# Fitting a nanobody to a phage tail protein

Let us begin with a tyrosine. It sat on a helix of our target, a phage tail protein from Paracoccaceae, and the CDR2 loop of our starting nanobody gathered against it.

The target sequence, possibly one domain of the protein: MKFVLVQSPTVWWPVTVRVPDDATPGKMSEQKLKVQFVIRDRDQTLDRQEEYAALETERERLAFEEDDMVSIIRGWDGVVDGNGNPVPFSEEMLRAAWKKAWFRLGVNLALQEILLGKEAQTGN

The starting binder, a VHH of 124 residues: DVQLVESGGGLVQPGGSLRLSCAYSGSVSNIYAVDWYRQAPGKERELVAGISRLILYNADSTNYADSVKGRFTISRDSAKNTVYLQMNSLKPEDTAVYYCNAIYVEDGSIYDYWGQGTQVTVSS

Modelled complex:
């Protein structure tokens, strides 16, 4: 297979979210979804790192991270509401999900896998 | 497997300082987050401080329980695979067993490892 050069490649990646199990207090359950991420090139990556490093307050850094996630997440699959109905991807729904610590953890773990060149699969 | 070893606990007078270490080892070097928890006798285990990787920004994010803000500082030395909890201005209510907890994702599975704990006693 030849290398395909594209300006802003995307990848669908599995994301695992650990959520407190409401049926078993003290236990965590895994919820799985797929998220579509834009993959930055080296210059884009360095630019975002420099911008982040220049921020002076924690409030600025948290806001920057949320906005940056909105810029690189282009879709999701496997997200449902409390009634089990699909939640279509949108910026509004992404920002709502980003308010949850367990969603942020799951997304950041997936990004670590992608950026370190690890394969997404094996074991459950 | 990942192994966690806490150290640095002991007996200290009120107002004193201790530095706890959480060294992790094994076949995995990609720890996403390390949290310190504590559990006093008869109490539930509570989060004290956490440190997580922000790989997109080549940075760490820290958080603290309100009861320890300004007194405790969490830090990470990636070259030594160790997370530190610097505890200053210790109070009798900080007396507890302190546990480190490490989170990483490998091949689509989330791993959550706990150390055995280290006793901190603040007593005059």
């Amino acid at each position: 297979m030849k290398f395909v050069l594209v300006q802003s490649p995307t990848v669908w990646w599995p994301v695992t979210v650990r959520v407190p199990d409401d049926a078993t207090p003290g236990k965590m359950s895994e919820q799985k979804l797929k998220v579509q991420f834009v993959i930055r090139d080296r210059d884009q990556t360095l630019d975002r790192q420099e911008e982040y490093a220049a921020l002076e307050t924690e409030r600025e850094r948290l806001a920057f991270e949320e906005d940056d996630m909105v810029s690189i997440i282009r879709g999701w699959d496997g997200v449902v509401d409390g009634n089990g109905n699909p939640v279509p991807f949108s910026e509004e729904m992404l920002r709502a999900a980003w308010k949850k610590a367990w969603f942020r953890l799951g997304v950041n773990l997936a990004l670590q896998e992608i950026l370190l060149g690890k394969e997404a699969q094996t074991g459950n | 497997d990942v192994q966690l070893v806490e150290s640095g606990g002991g007996l200290v007078q009120p107002g004193g300082s201790l530095r706890l270490s959480c060294a992790y080892s094994g076949s995995v070097s990609n720890i996403y987050a390390v949290d310190w928890y504590r559990q006093a006798p008869g109490k539930e285990r509570e989060l004290v401080a956490g440190i997580s990787r922000l790989i997109l920004y080549n940075a760490d994010s820290t958080n603290y329980a309100d009861s320890v803000k300004g007194r405790f500082t969490i830090s990470r030395d990636s070259a030594k695979n160790t997370v530190y909890l610097q505890m200053n201005s210790l109070k009798p209510e900080d007396t507890a067993v302190y546990y480190c907890n490490a989170i990483y994702v490998e091949d689509g599975s989330i791993y959550d490892y706990w150390g055995q704990g280290t006793q901190v006693t603040v007593s005059s």

Every structure and binding effect here was computed, and none was measured. Numbering runs sequentially along each chain and follows no antibody scheme.

That tyrosine was target Y52, and binder L54, Y57 and A59 rested on it. Nearby, binder Y32, I55 and L56 lay along a leucine-rich target helix, while CDR3 reached both that helix and a strand carrying target T16 and R18. A script chose the changes and applied them to the best design so far, which I will call the baseline.

## 1. L56F/D107N

One would expect the L56F/D107N variant to bind more weakly than the baseline. In CDR2, L56 had rested against target L111 and L115. Phenylalanine kept L115 but traded L111 for target R40, M69 and I72. In CDR3, D107 had only grazed target Q121, and asparagine found no lasting partner. The ring may have fitted less comfortably, though the changes were not separated. Neither was kept.

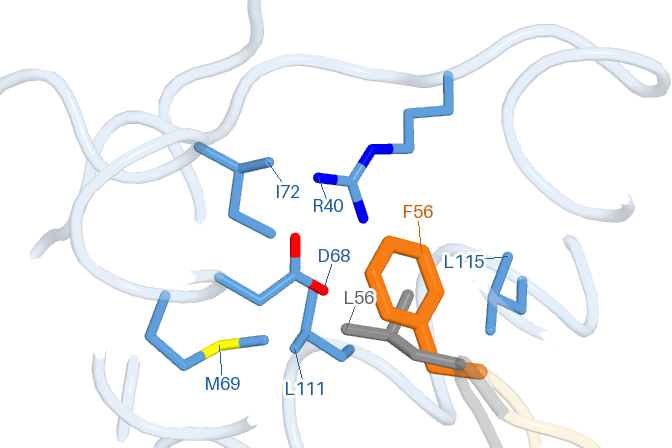
Binder L56F is shown near target R40, M69, I72, L111 and L115, with the old side chain gray, the new one orange and target residues blue. These views use one predicted model apiece and draw its polar contacts as dashes; the discussion ignores those that don't recur across predictions.

## 2. Y57F/N58D

From what the model said, Y57F/N58D likely diminished binding. Binder Y57 had lain against target Y52, F64, E65 and D68, with a hydrogen bond to D68. Phenylalanine kept those neighbours and added target R48, but lacked the hydroxyl and lost the bond. Binder position 58 brushed target Q49 either way, and binder I110 slipped off target T16. The missing bond was a plausible cause, as was extra negative charge near an acidic patch. The baseline stood.

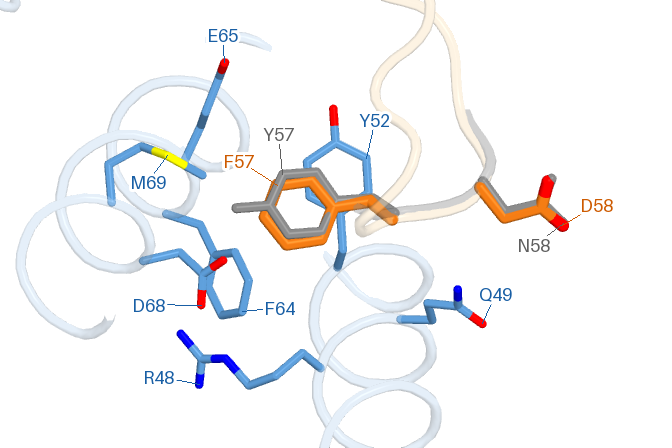
Binder Y57F/N58D is shown with target R48, Q49, Y52, F64, E65 and D68.

## 3. L56G/Y57H

The L56G/Y57H variant would presumably show far weaker binding than the baseline. The model could not place it reliably, so there were no new contacts to read. Glycine removed the side chain that had covered target L111 and L115, and histidine offered a smaller ring with a shorter reach toward target D68. Together they may have undone the grip of CDR2, and both were dropped.

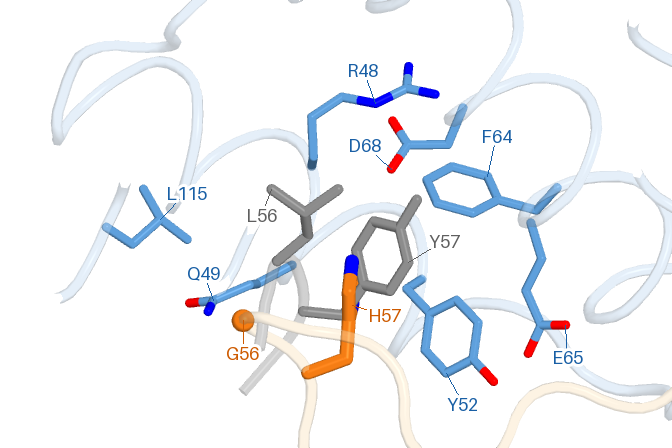
Binder L56G/Y57H is shown with target Y52, F64, E65, D68 and L115.

## 4. Y57D/D107L

When Y57D/D107L was made in this binder, predicted binding went down sharply. No dependable arrangement of the complex emerged. Aspartate at binder position 57 removed the ring and would have brought negative charge toward target E65 and D68. That seemed a likelier culprit than leucine at the peripheral position 107, although the pair could not prove it. The baseline was unchanged.

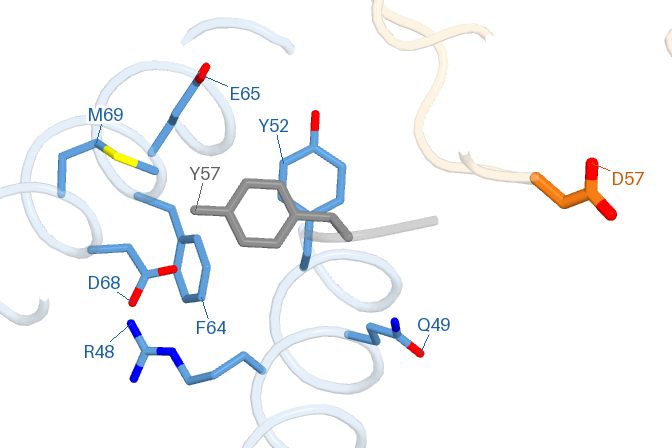
Binder Y57D, laid onto the earlier design's pose, is shown with target Y52, F64, E65 and D68.

## 5. V105D/I110L

Modelled in complex with the target, V105D/I110L was seemingly a weaker binder. In CDR3, V105 had touched target L109 and E113, whereas aspartate sat close to E113, acid beside acid. Binder I110 had leaned on target T16 and R18, and leucine exchanged T16 for L109. Binder I55 also shifted from target L116 to L111. Charge repulsion was a natural explanation, but the leucine may have contributed. Both changes were set aside.

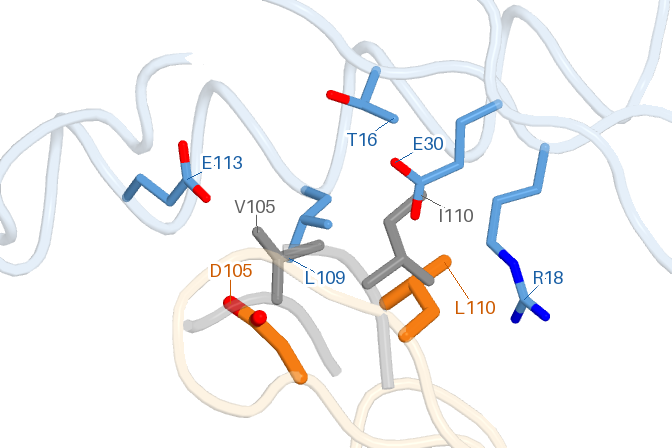
Binder V105D/I110L is shown with target T16, R18, L109 and E113.

## 6. L56Y/Y57E

For L56Y/Y57E, the predicted outcome was a binder much looser than the baseline. Its position on the target was too uncertain to interpret. Judging from the old contacts, glutamate would have faced acidic target E65 and D68, and a tyrosine one place earlier in the loop apparently could not stand in for binder Y57. Neither change went forward.

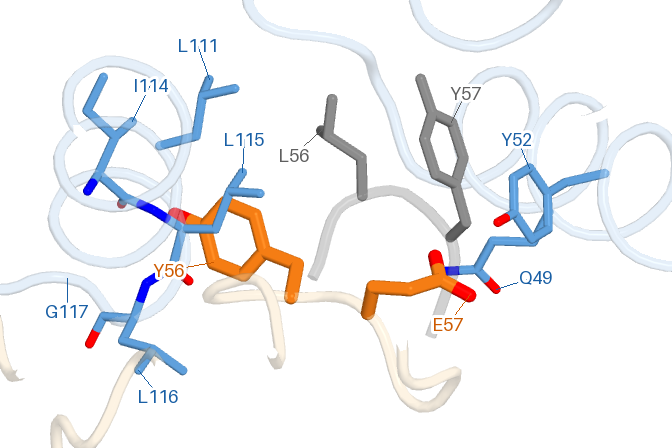
Binder L56Y/Y57E, laid onto the earlier design's pose, is shown with target Q49, Y52, L111 and L115.

## 7. I55L/G108H

One would expect I55L/G108H to bind far more tightly than the baseline. Binder L55 met the same target residues as the isoleucine had: Q112, L115 and L116. In CDR3, however, G108 had only skimmed the surface. Histidine settled against target W13, P14 and E113, made backbone hydrogen bonds with target T16 and E113, and formed a further hydrogen bond to E113.

Elsewhere, binder Y32 gained target Q112, while binder L54 and L56 loosened from target Y52 and L111, respectively. The contacts pointed toward histidine, whose ring can both pack and hydrogen-bond, but a share for I55L could not be excluded. This design became the baseline.

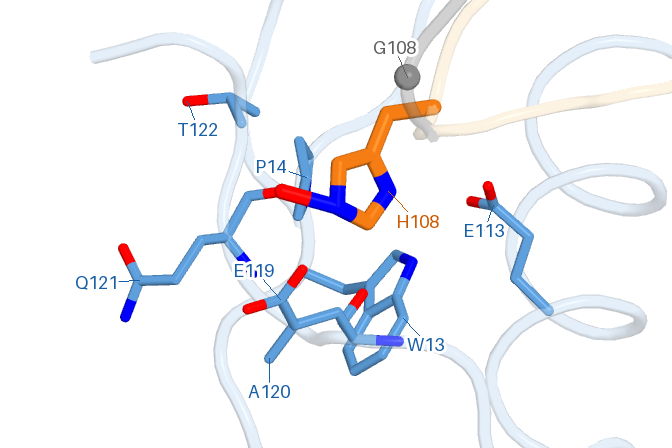
Binder G108H is shown with target W13, P14, E113 and Q121.

## 8. Y32Q/L55D

According to the model, Y32Q/L55D likely diminished binding severely. In CDR1, Y32 had spread across target L105, N108, L109 and Q112, hydrogen-bonding to N108, and binder L55 had covered the same helix farther along. The variant gave no trustworthy complex. Polar replacements probably suited those leucines poorly, though I cannot divide the blame. The baseline held.

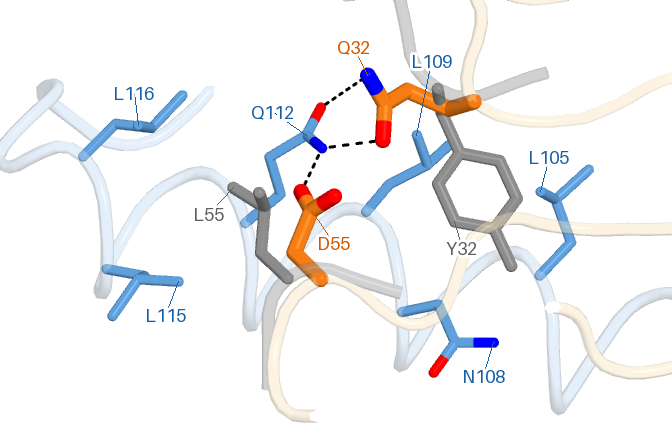
Binder Y32Q/L55D is shown with target L105, N108, L109, Q112, L115 and L116.

## 9. L54Y/I110L

The L54Y/I110L variant was predicted to show much weaker binding than the baseline. Binder L54 had made only glancing contact, and tyrosine pressed against target E65. At binder position 110, leucine retained target R18 and L109 and made a backbone hydrogen bond to R18, but lost target T16. Isoleucine branches nearer the backbone, which may have suited that strand, yet these modest shifts did not explain so large a drop. The pair was discarded.

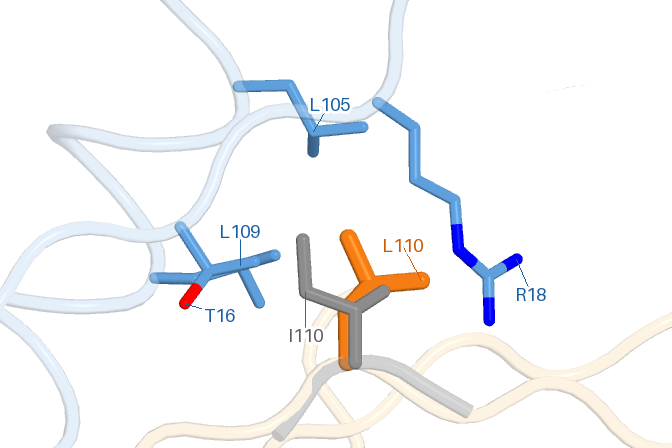
Binder I110L is shown with target T16, R18, L105 and L109.

## 10. H108R

With H108R in this binder, computed binding fell steeply. Arginine touched target Q121 and gave up the histidine's packing and hydrogen bonds around target W13, P14, T16 and E113. Binder N30 and Y32 also lost contact with target Q112, and binder V105 with E113.

You might have thought a positive charge would be welcome near a glutamate. This single change suggested that the compact ring mattered more, and H108 stayed.

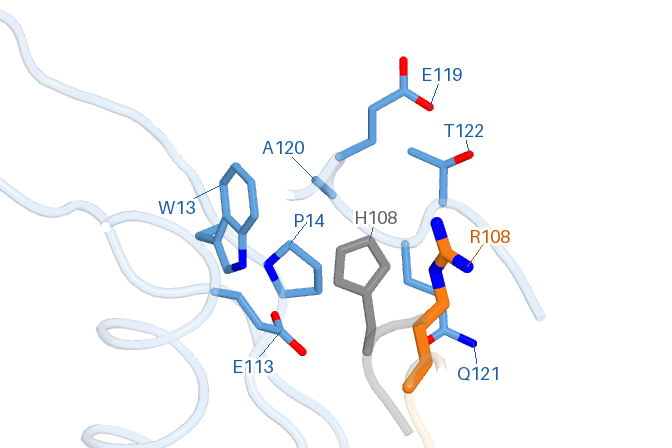
Binder H108R is shown with target W13, P14, E113 and Q121.

## 11. L54Y

In the modelled complex, L54Y alone was seemingly a weaker binder. Leucine had lightly brushed target Y52, E65 and N108, and tyrosine again leaned on E65, perhaps crowding a charged group that preferred water. The loss was smaller than in design 9, implying that I110L had carried a cost of its own there. Binder L54 was retained.

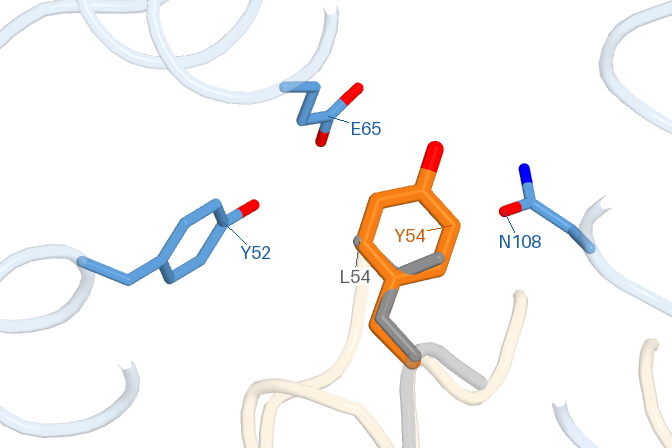
Binder L54Y is shown with target Y52, E65 and N108.

## 12. V105E

For V105E, the prediction was a binder likely looser than the baseline. Glutamate still touched target E113, but brought a like charge close to it and lost the valine's contact with target L109. Binder Y32 also came away from target Q112. Echoing the earlier aspartate, this suggested that an acid was unwelcome here at either length. The change was dropped.

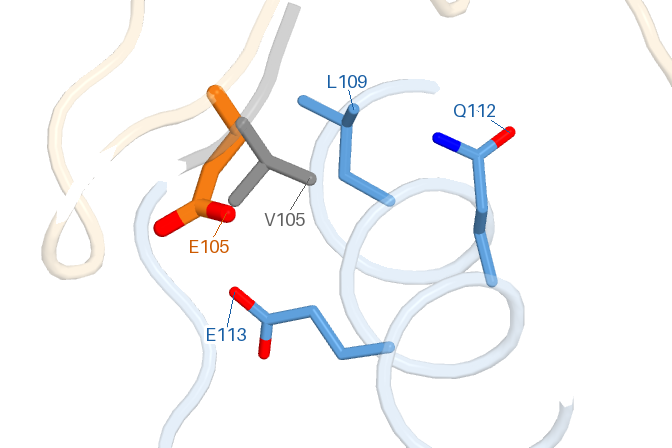
Binder V105E is shown with target L109, Q112 and E113.

## 13. L56R

One would expect the L56R variant to bind more tightly than the baseline. Binder L56 had by then been resting on target L115 alone. Arginine instead formed a salt bridge with target E65, hydrogen-bonded to target N108, and lay against target M69 and L111. Its long hydrocarbon stem apparently served the nonpolar residues while its charged tip reached polar partners that leucine could not use. L56R joined the baseline.

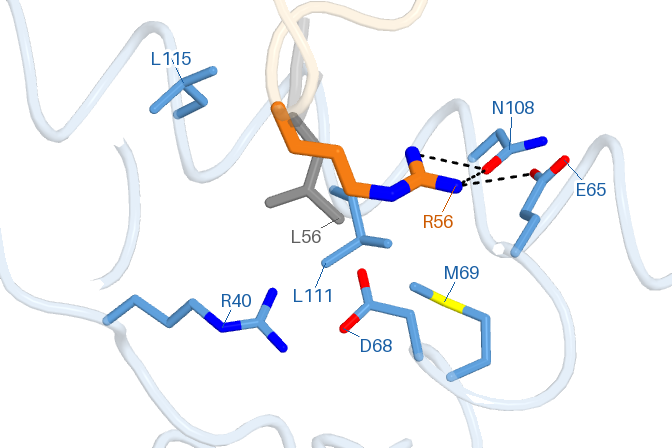
Binder L56R is shown with target E65, M69, N108, L111 and L115.

## 14. Y57L/D107E

From what the model said, Y57L/D107E likely weakened binding. Leucine kept target Y52 and F64 and added R48, but lost both packing and hydrogen bonding with target D68. Binder position 107 kept its backbone hydrogen bond to target E113.

Nearby, binder L54 gained target E65, while binder R56 left target M69 and gained a salt bridge to D68 and a backbone hydrogen bond to target Q49. These additions apparently did not compensate, and losing the tyrosine was the likelier cause. Neither change was kept.

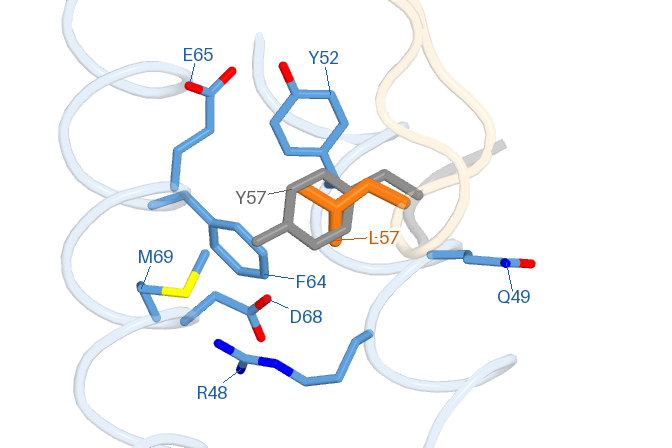
Binder Y57L is shown with target R48, Y52, F64 and D68.

## 15. I31N

The I31N variant was expected to show weaker binding than the baseline. In CDR1, I31 had scarcely reached target Q112, and asparagine made a backbone hydrogen bond to it. Over in CDR3, though, binder I103 lost target L109, and binder I110 lost a backbone hydrogen bond to target R18. The isoleucine may have helped position the loops, so that a local gain came at a distant cost. I31 remained.

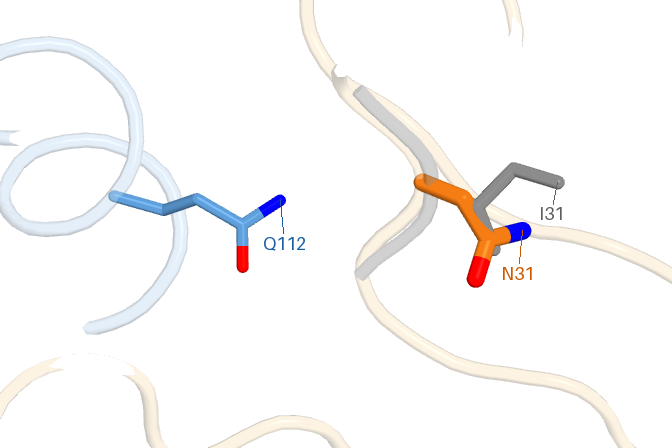
Binder I31N is shown with target Q112.

## 16. Y104L/V105S

When Y104L/V105S was made in this binder, predicted binding went up. Binder position 104 hardly met target L109 before or after. Serine preserved the valine's contacts with target L109 and E113 and added a hydrogen bond to E113, although binder I110 lost its backbone bond to target R18. A small, neutral donor plausibly suited the glutamate that both acids had faced unfavorably, but serine was never tested alone. Both changes entered the baseline.

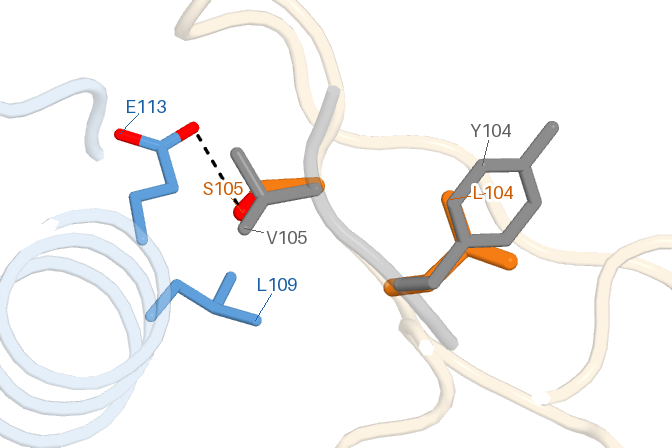
Binder Y104L/V105S is shown with target L109 and E113.

## 17. I103T/S109K

Modelled with the target, I103T/S109K seemed about the same as the baseline in binding. In CDR3, I103 had rested on target L105 and L109, whereas threonine only grazed target R18 and L105. Binder S109 had no consistent partner, and lysine just reached target E30. Either both changes mattered little or their effects cancelled. The baseline was left as it was.

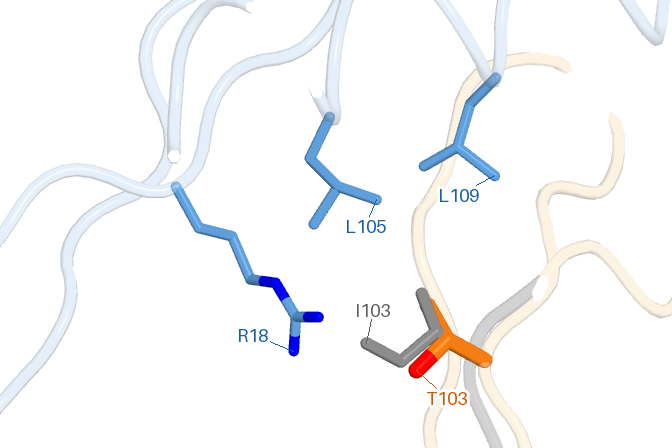
Binder I103T is shown with target R18, L105 and L109.

## What this target wanted from a binder

The best design overall was design 16, carrying I55L/L56R/Y104L/V105S/G108H. It was predicted to bind far better than the start, and its interface was modelled with confidence.

Its sequence: DVQLVESGGGLVQPGGSLRLSCAYSGSVSNIYAVDWYRQAPGKERELVAGISRLLRYNADSTNYADSVKGRFTISRDSAKNTVYLQMNSLKPEDTAVYYCNAILSEDHSIYDYWGQGTQVTVSS

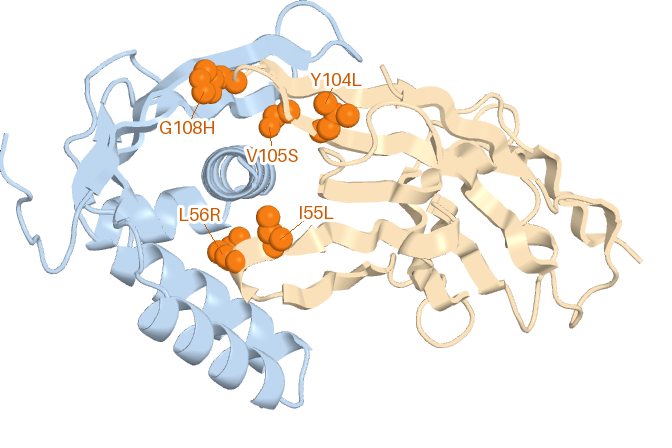
The whole final complex is shown with the target pale blue, the binder pale orange and the side chains that differ from the start as orange spheres.

In CDR2, the predictions favored side chains that combined packing with polar bonding. Tyrosine at binder position 57 lay against target Y52 and F64 while bonding to D68, and arginine at 56 crossed target M69 and L111 and paired with E65. Along the leucine-rich helix they favored an aromatic residue at binder position 32 and a hydrophobic one at 55, though polar replacements there were only tested together.

In CDR3, they favored histidine at 108, against target W13 and P14 and bonded to E113, and probably a small hydrogen-bond donor at 105. Isoleucine was preferred to leucine at binder position 110, near the salt bridge between binder D112 and target R18.

The predictions argued against acids at binder positions 57 and 105, tyrosine at 54, asparagine at 31 and arginine at 108, and every design that replaced binder Y57 fared worse. On this partly acidic surface, they favored positive charge where the side chain carrying it also fitted.